Q: An aspartate lies on a strand, just past a tyrosine and a cysteine, at a site on the HicB-like protein from Pasteurellaceae. What does a nanobody need to fit there?

The target is: MATKQQPNIIYIDHYPAIVSYVPELKMFRGKFLNTTGYCDFIADSVVGLYQEGKISLDEYLADCRENGIVAFEQEKQKTFTLRYDETLSELVTQQAKARGISINHLIIEAIEQHLAQRL

The starting nanobody is: QVQLVESGGGLVQAGGSLRLSCAASGRTSSINSMAWFRQAPGKEREFVAAVLRGGRTIYADSVKGRFTISRDNAKNTVFLQMNSLKPEDTAVYYCAAGRGYQPVIEPEEVPYWGQGTQVTVSS

Folding the sequences together gives this model.
């Protein structure tokens, strides 16, 4: 397991969607993340969420292909040189290996966790 | 860029029926979901029913079993058949449409609204 999954995210065909509850309808709403257009769905059960999300995703992707639209926003990456002591390097390498993830991935998780704690 | 025009409102006795229509015009190729909302005097606009691109329907609890939403995709028209009407159904009914694959259930997220049609249910 590469990262701790947030409790409100599900995956449909490996695409993440955030889920929220709609009390007025007693239903759940899903929204695919990082889409350039709207790719949302609604259901009253977990099985229904995956079914409705699959339908919405497939139609959205087909529409994007037919119209030459990029389906997901492209993130720009930033790079910098990180220098750290050999002792920390050994610990980072050991932990990344134990979790089956890259060192880059582990560092990103650490940064994200630190920022979430201060909010 | 999208215009929605409602029709079919009016005065009806409790227990009666009405059928609302909403026709979309303009740049309708981006509309995949259509819905009905209503607003009674002194109240906030509330969701009534929606139909998604695939024909799946969603209803507010207060209208389940009494109202039926349907859609003519070829004409970009949505209908609301309202049966067993009650005085509390009295409101201005608004047609709504969403872009993409949005279920159109939150009024704050609705990009396109009609002007509304009055429905009055007498006791």
């Amino acid at each position: 397991m590469a990262t701790k999954q947030q409790p409100n995210i599900i995956y449909i065909d490996h695409y993440p969607a955030i889920v929220s509850y709609v009390p007025e309808l007693k239903m759940f709403r899903g929204k695919f993340l990082n889409t350039t257009g709207y790719c949302d769905f609604i259901a009253d059960s977990v099985v229904g969420l995956y079914q409705e999300g699959k339908i919405s995703l497939d139609e959205y992707l087909a529409d994007c292909r037919e119209n030459g639209i990029v389906a997901f926003e492209q993130e720009k990456q930033k790079t910098f040189t990180l220098r750290y002591d050999e002792t920390l390097s050994e610990l980072v390498t050991q932990q990344a290996k134990a979790r089956g993830i890259s060192i880059n991935h582990l560092i990103i998780e650490a940064i994200e966790q630190h920022l979430a704690q201060r909010l | 860029q999208v215009q929605l025009v409602e029709s079919g409102g009016g005065l009806v006795q409790a227990g009666g029926s009405l059928r609302l229509s909403c026709a979309a015009s303009g740049r309708t190729s981006s509309i995949n979901s259509m819905a009905w909302f209503r607003q009674a005097p002194g109240k906030e606009r509330e969701f009534v029913a929606a139909v998604l691109r695939g024909g799946r329907t969603i209803y507010a609890d207060s209208v389940k079993g009494r109202f039926t939403i349907s859609r003519d995709n070829a004409k970009n028209t949505v209908f609301l058949q309202m049966n067993s009407l009650k005085p509390e159904d009295t409101a201005v009914y608004y047609c709504a449409a969403g872009r993409g694959y949005q279920p159109v259930i939150e009024p704050e997220e609705v990009p396109y609204w009609g002007q509304g049609t009055q429905v009055t249910v007498s006791s």

A: Structures here are computed rather than measured, as is every verdict on whether a swap strengthens, weakens or maintains binding. Residues are numbered sequentially along each chain, not by an antibody scheme. The starting nanobody, our first lead, has no reliable placement on the target.

Q: What does Y101H, in the binder's CDR3, do?

A: The predicted effect is neutral, so the start remains the current lead. His101 does find a position, pairing backbones with target Asp40, resting against Glu59 and Tyr60, and hydrogen bonding to Asp63. These contacts don't explain why it ranks no higher.

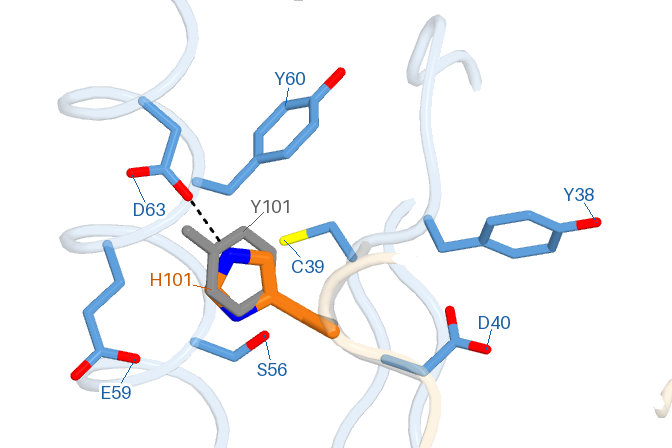
Y101H near target Asp40, Glu59, Tyr60 and Asp63, with the old side chain gray, the new one orange and target residues blue. Throughout, dashed lines are the polar contacts of just the one model drawn; some don't hold up in repeat predictions, and the text doesn't count them.

Q: And a larger ring there, Y101W?

A: That mutant ranks about level and is set aside. Neither tyrosine nor tryptophan gives a dependable pose in this background.

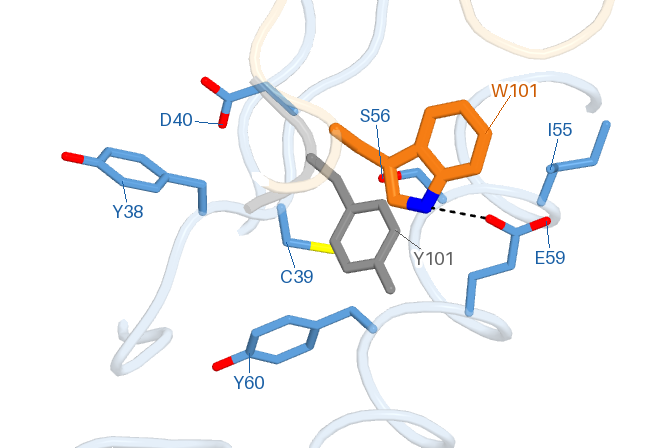
Y101W beside target Tyr38, Asp40, Glu59 and Tyr60.

Q: How about I58E in CDR2?

A: Predicted affinity decreases. A hydrophobic side chain becomes an acid, but with both poses uncertain, no particular contact can be blamed.

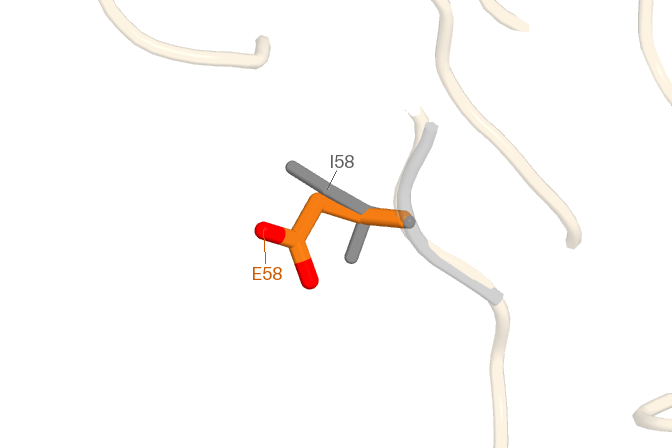
I58E, with the old binder laid onto the new pose and no target residue near enough to draw.

Q: What about R56N with I58W, both in CDR2?

A: The pair ranks lower. The loop loses a positive charge and gains bulk, yet the placement stays unresolved, and either swap could be responsible.

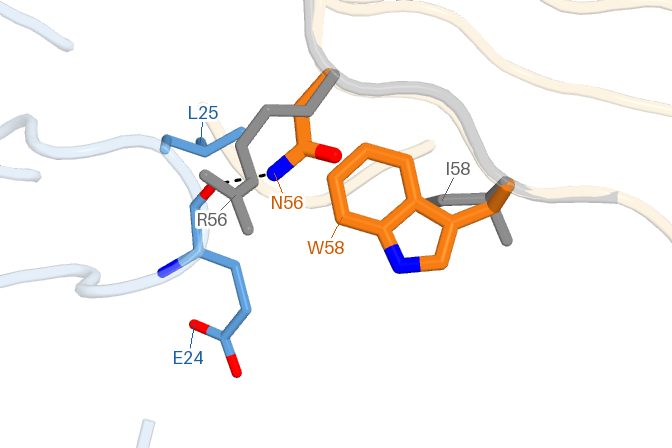
R56N and I58W near target Glu24 and Leu25, with the old binder overlaid on the new pose.

Q: And R56K together with G100H in CDR3?

A: Predicted affinity holds steady, and neither swap is kept. Where the start has no trustworthy contacts, binder Lys56 forms a salt bridge with target Asp44, and binder His100 leans on target Glu59, without evident benefit.

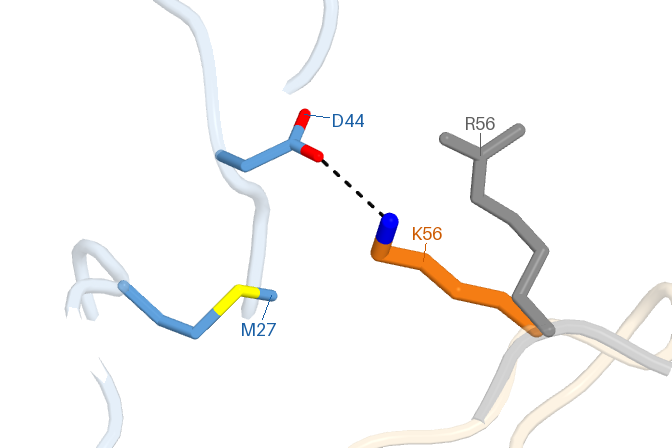
R56K near target Met27 and Asp44, with the old binder overlaid on the new pose.

Q: What happens with G100N and P103T in CDR3?

A: The predicted effect is positive, and this mutant becomes the current lead. A defined pose emerges: binder Thr103 hydrogen bonds to target Asp40, including through backbone, and nestles against Asp40, Phe41 and Ile42. Binder Asn100 only grazes target Glu59. Threonine offers a backbone NH and a hydroxyl that proline lacks, which plausibly suits this strand, though the two swaps can't be credited separately.

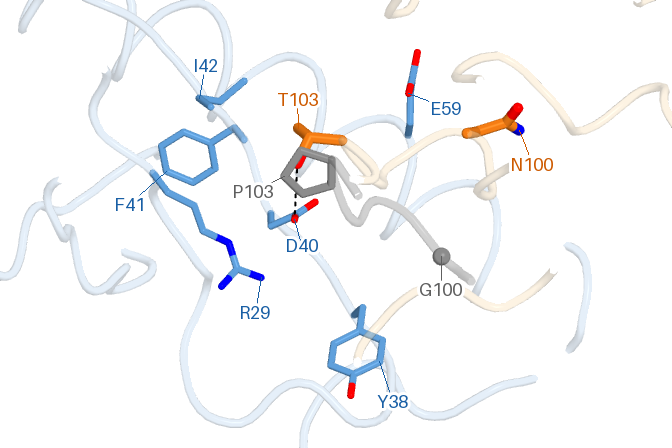
G100N and P103T with target Asp40, Phe41, Ile42 and Glu59.

Q: From that lead, what does Y101L do?

A: It is predicted to diminish binding. Binder Tyr101 lies against target Tyr38, Glu59, Tyr60 and Asp63, with a backbone hydrogen bond to Ser56. With leucine the pose becomes uncertain, perhaps because a smaller, branched side chain can't cover the same surface.

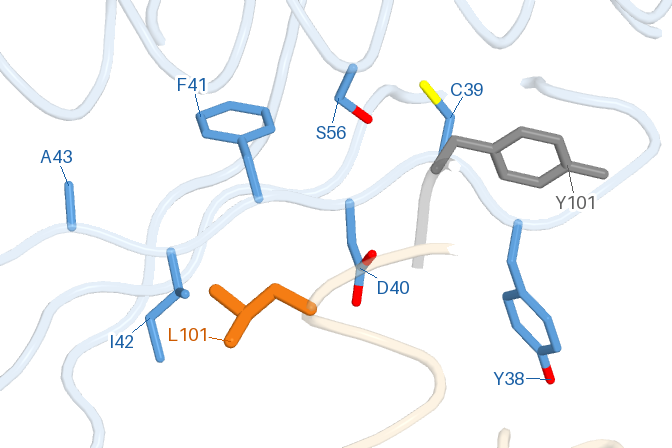
Y101L laid onto the earlier pose, near target Tyr38, Asp40 and Ser56.

Q: And R53K in CDR2?

A: It ranks lower. Binder Arg53 rests on target Glu59 and forms a salt bridge with it, whereas the lysine mutant has no settled placement. Since the charge is retained, arginine's reach or its broad hydrogen-bonding head probably matters.

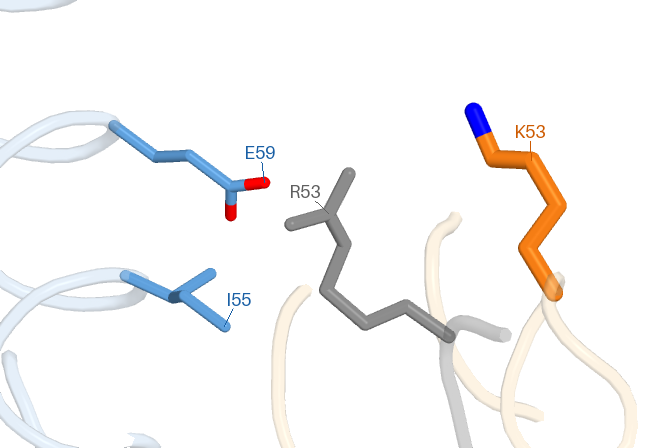
R53K laid onto the earlier pose, near target Ile55 and Glu59.

Q: How does I105S, in CDR3, fare?

A: The predicted effect is negative. Binder Ile105 sits against target Leu25 and Arg29, and serine leaves the docking in doubt. A small polar group likely can't replace that nonpolar packing.

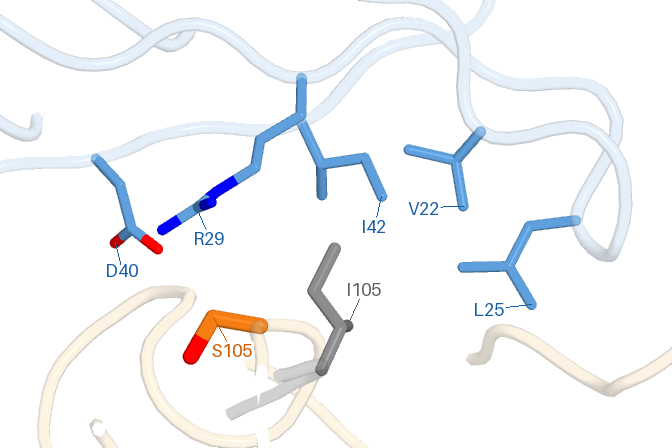
I105S superimposed on the earlier pose, near target Leu25, Arg29 and Ile42.

Q: What about Q102P in the same loop?

A: Predicted affinity decreases. Binder Gln102 touches target Tyr38, while the proline mutant can't be placed reliably. Proline may sacrifice that contact or distort the backbone between binder Tyr101 and Thr103.

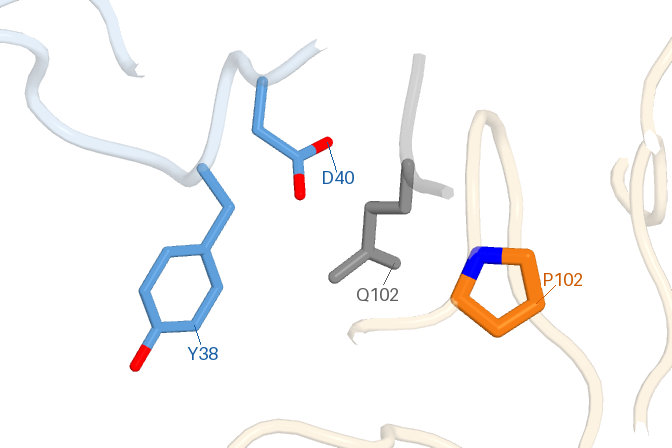
Q102P superimposed on the earlier pose, near target Tyr38 and Asp40.

Q: And R99P, also in CDR3?

A: It ranks far higher and becomes the current lead. Neither arginine nor proline makes a lasting target contact here, so the effect seems indirect, possibly through a stiffer loop. Elsewhere, binder Arg53 leaves target Glu59 for a salt bridge with Glu52 and hydrogen bonds to Ser56 and the Glu52 backbone. Binder Ile58 loses contact with target Leu25.

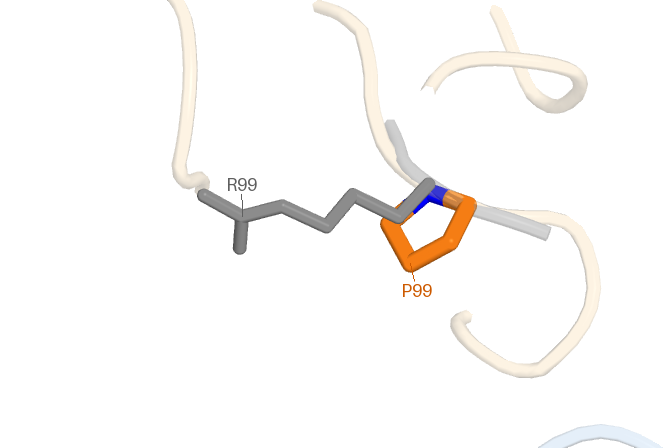
R99P, with no target residue near enough to draw.

Q: What does Y101L do in this new background?

A: Predicted affinity decreases sharply. Binder Tyr101 now fits against target Cys39, Ser56, Glu59, Tyr60 and Asp63, pairs backbones with Asp40 and hydrogen bonds to Asp63. Leucine again yields no dependable pose, presumably for want of the ring and its hydroxyl.

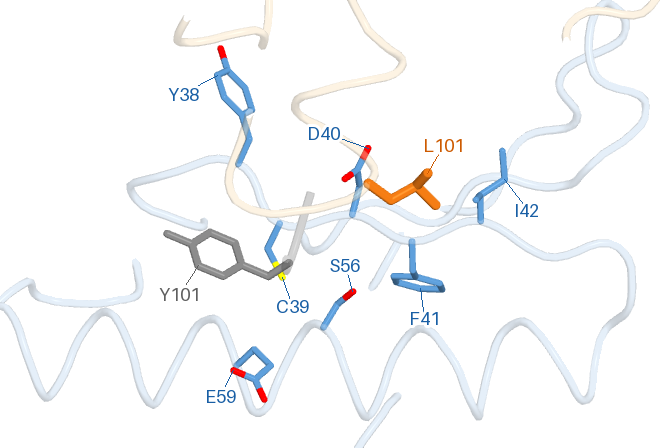
Y101L laid onto the earlier pose, near target Cys39, Asp40, Ser56 and Glu59.

Q: And a hydrophobic residue in CDR2, R53I?

A: The predicted effect is strongly negative. Binder Ile53 still touches target Ile55 and reaches Glu59, but arginine's salt bridge to Glu52 and hydrogen bonds to Glu52 and Ser56 are gone. Binder Tyr101 gains a backbone hydrogen bond to target Ser56, apparently too little compensation. This acidic helix seems to favor a charged donor over packing alone.

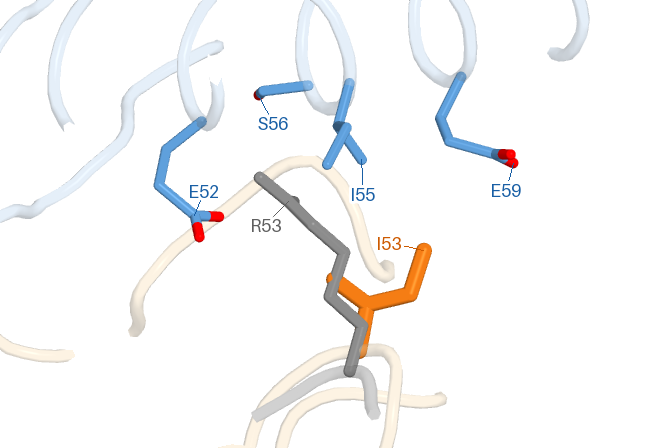
R53I with target Glu52, Ile55, Ser56 and Glu59.

Q: What about N100G with T103S?

A: That mutant ranks far lower. Binder Asn100 now hydrogen bonds to target Glu59 and lies against it, while glycine scarcely reaches it. Binder Ser103 keeps the hydrogen bonds to target Asp40 but, lacking threonine's methyl, loses the packing against Asp40, Phe41 and Ile42. Either loss could matter.

The wider interface shifts too. Binder Arg53 trades its bond to target Ser56 for a salt bridge with Glu59, binder Ile58 regains target Leu25, and binder Asp61 loses its backbone pairing with target Glu24.

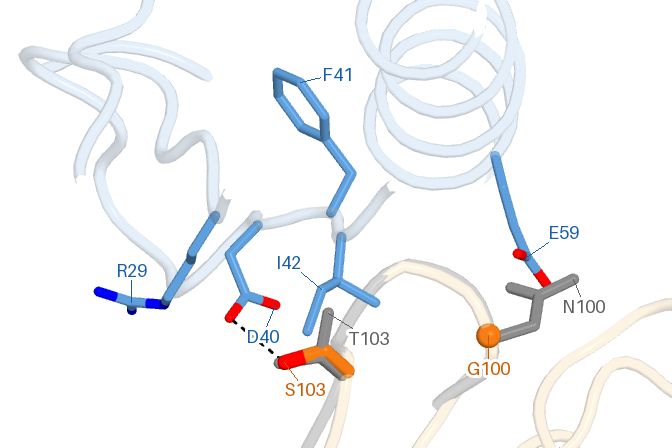
N100G and T103S with target Asp40, Phe41, Ile42 and Glu59.

Q: How does V104L, in CDR3, compare?

A: It is predicted to boost binding and is carried forward as the current lead. Neither valine nor leucine consistently touches the target, so the contacts don't explain the gain.

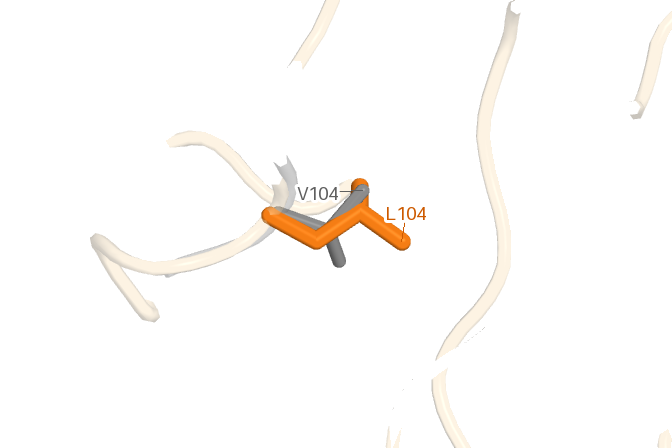
V104L, with no target residue within drawing range.

Q: And R53M with Y101D?

A: Together they are predicted to diminish binding greatly. In the current lead, binder Arg53 engages target Glu52, Ile55 and Ser56, and binder Tyr101 spans from target Asp40 to Asp63. The mutant has no credible pose. Removing a positive charge and replacing a ring with an acid probably both suit this acidic surface poorly, though their shares are unknown.

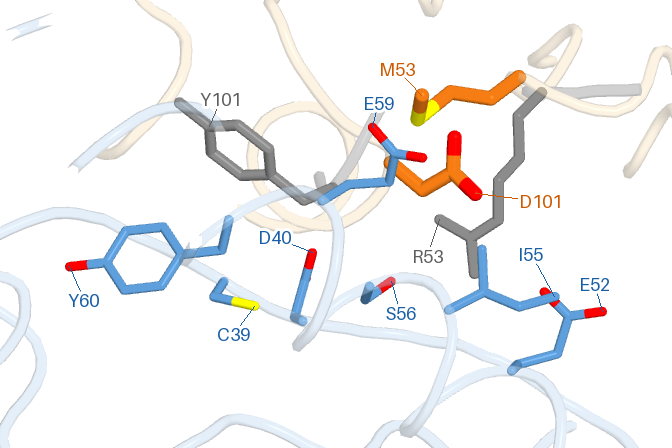
R53M and Y101D laid onto the earlier pose, near target Asp40, Glu52, Ser56 and Glu59.

Q: Which design ranks highest overall?

A: The one carrying R99P, G100N, P103T and V104L, which ranks far higher than the start and has a confidently predicted interface.

Its sequence is: QVQLVESGGGLVQAGGSLRLSCAASGRTSSINSMAWFRQAPGKEREFVAAVLRGGRTIYADSVKGRFTISRDNAKNTVFLQMNSLKPEDTAVYYCAAGPNYQTLIEPEEVPYWGQGTQVTVSS

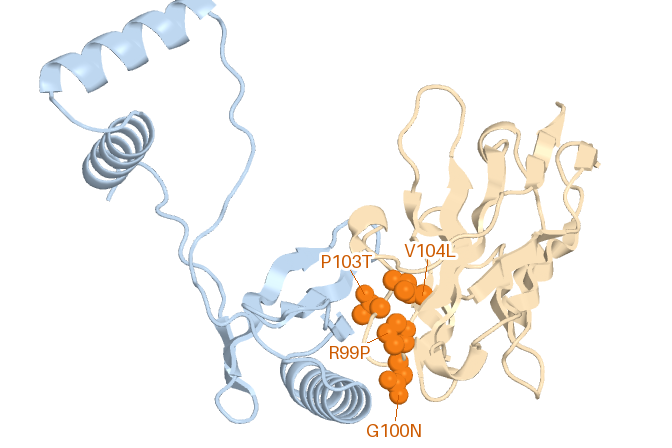
The final complex, with the target pale blue, the binder pale orange and side chains that differ from the start as orange spheres.

Q: So what does this target want from a binder?

A: The predictions favor a CDR3 that hydrogen bonds to the target strand at Asp40 while reaching the neighboring helix. That means tyrosine at binder position 101, for its ring and hydroxyl, and the pair Asn100 and Thr103. Binder Gln102 against target Tyr38 and hydrophobic Ile105 against target Leu25, Arg29 and Ile42 extend the patch, while binder Pro99 and Leu104 appear to help indirectly.

In CDR2, they favor arginine at 53, facing target Glu52 and Ser56, and isoleucine at 58, against target Met27 and Ile42. Binder Arg56 also forms a salt bridge with target Glu52. Untested positions add modelled support: binder Phe47 rests on target Leu25, binder Asp61 pairs with target Lys26, and binder Glu109 pairs with target Arg29 and Lys31, despite the like charge of nearby Asp40.

The predictions disfavor lysine or isoleucine at binder position 53, glutamate at 58, leucine at 101, proline at 102, serine at 105, and shrinking 100 and 103 together.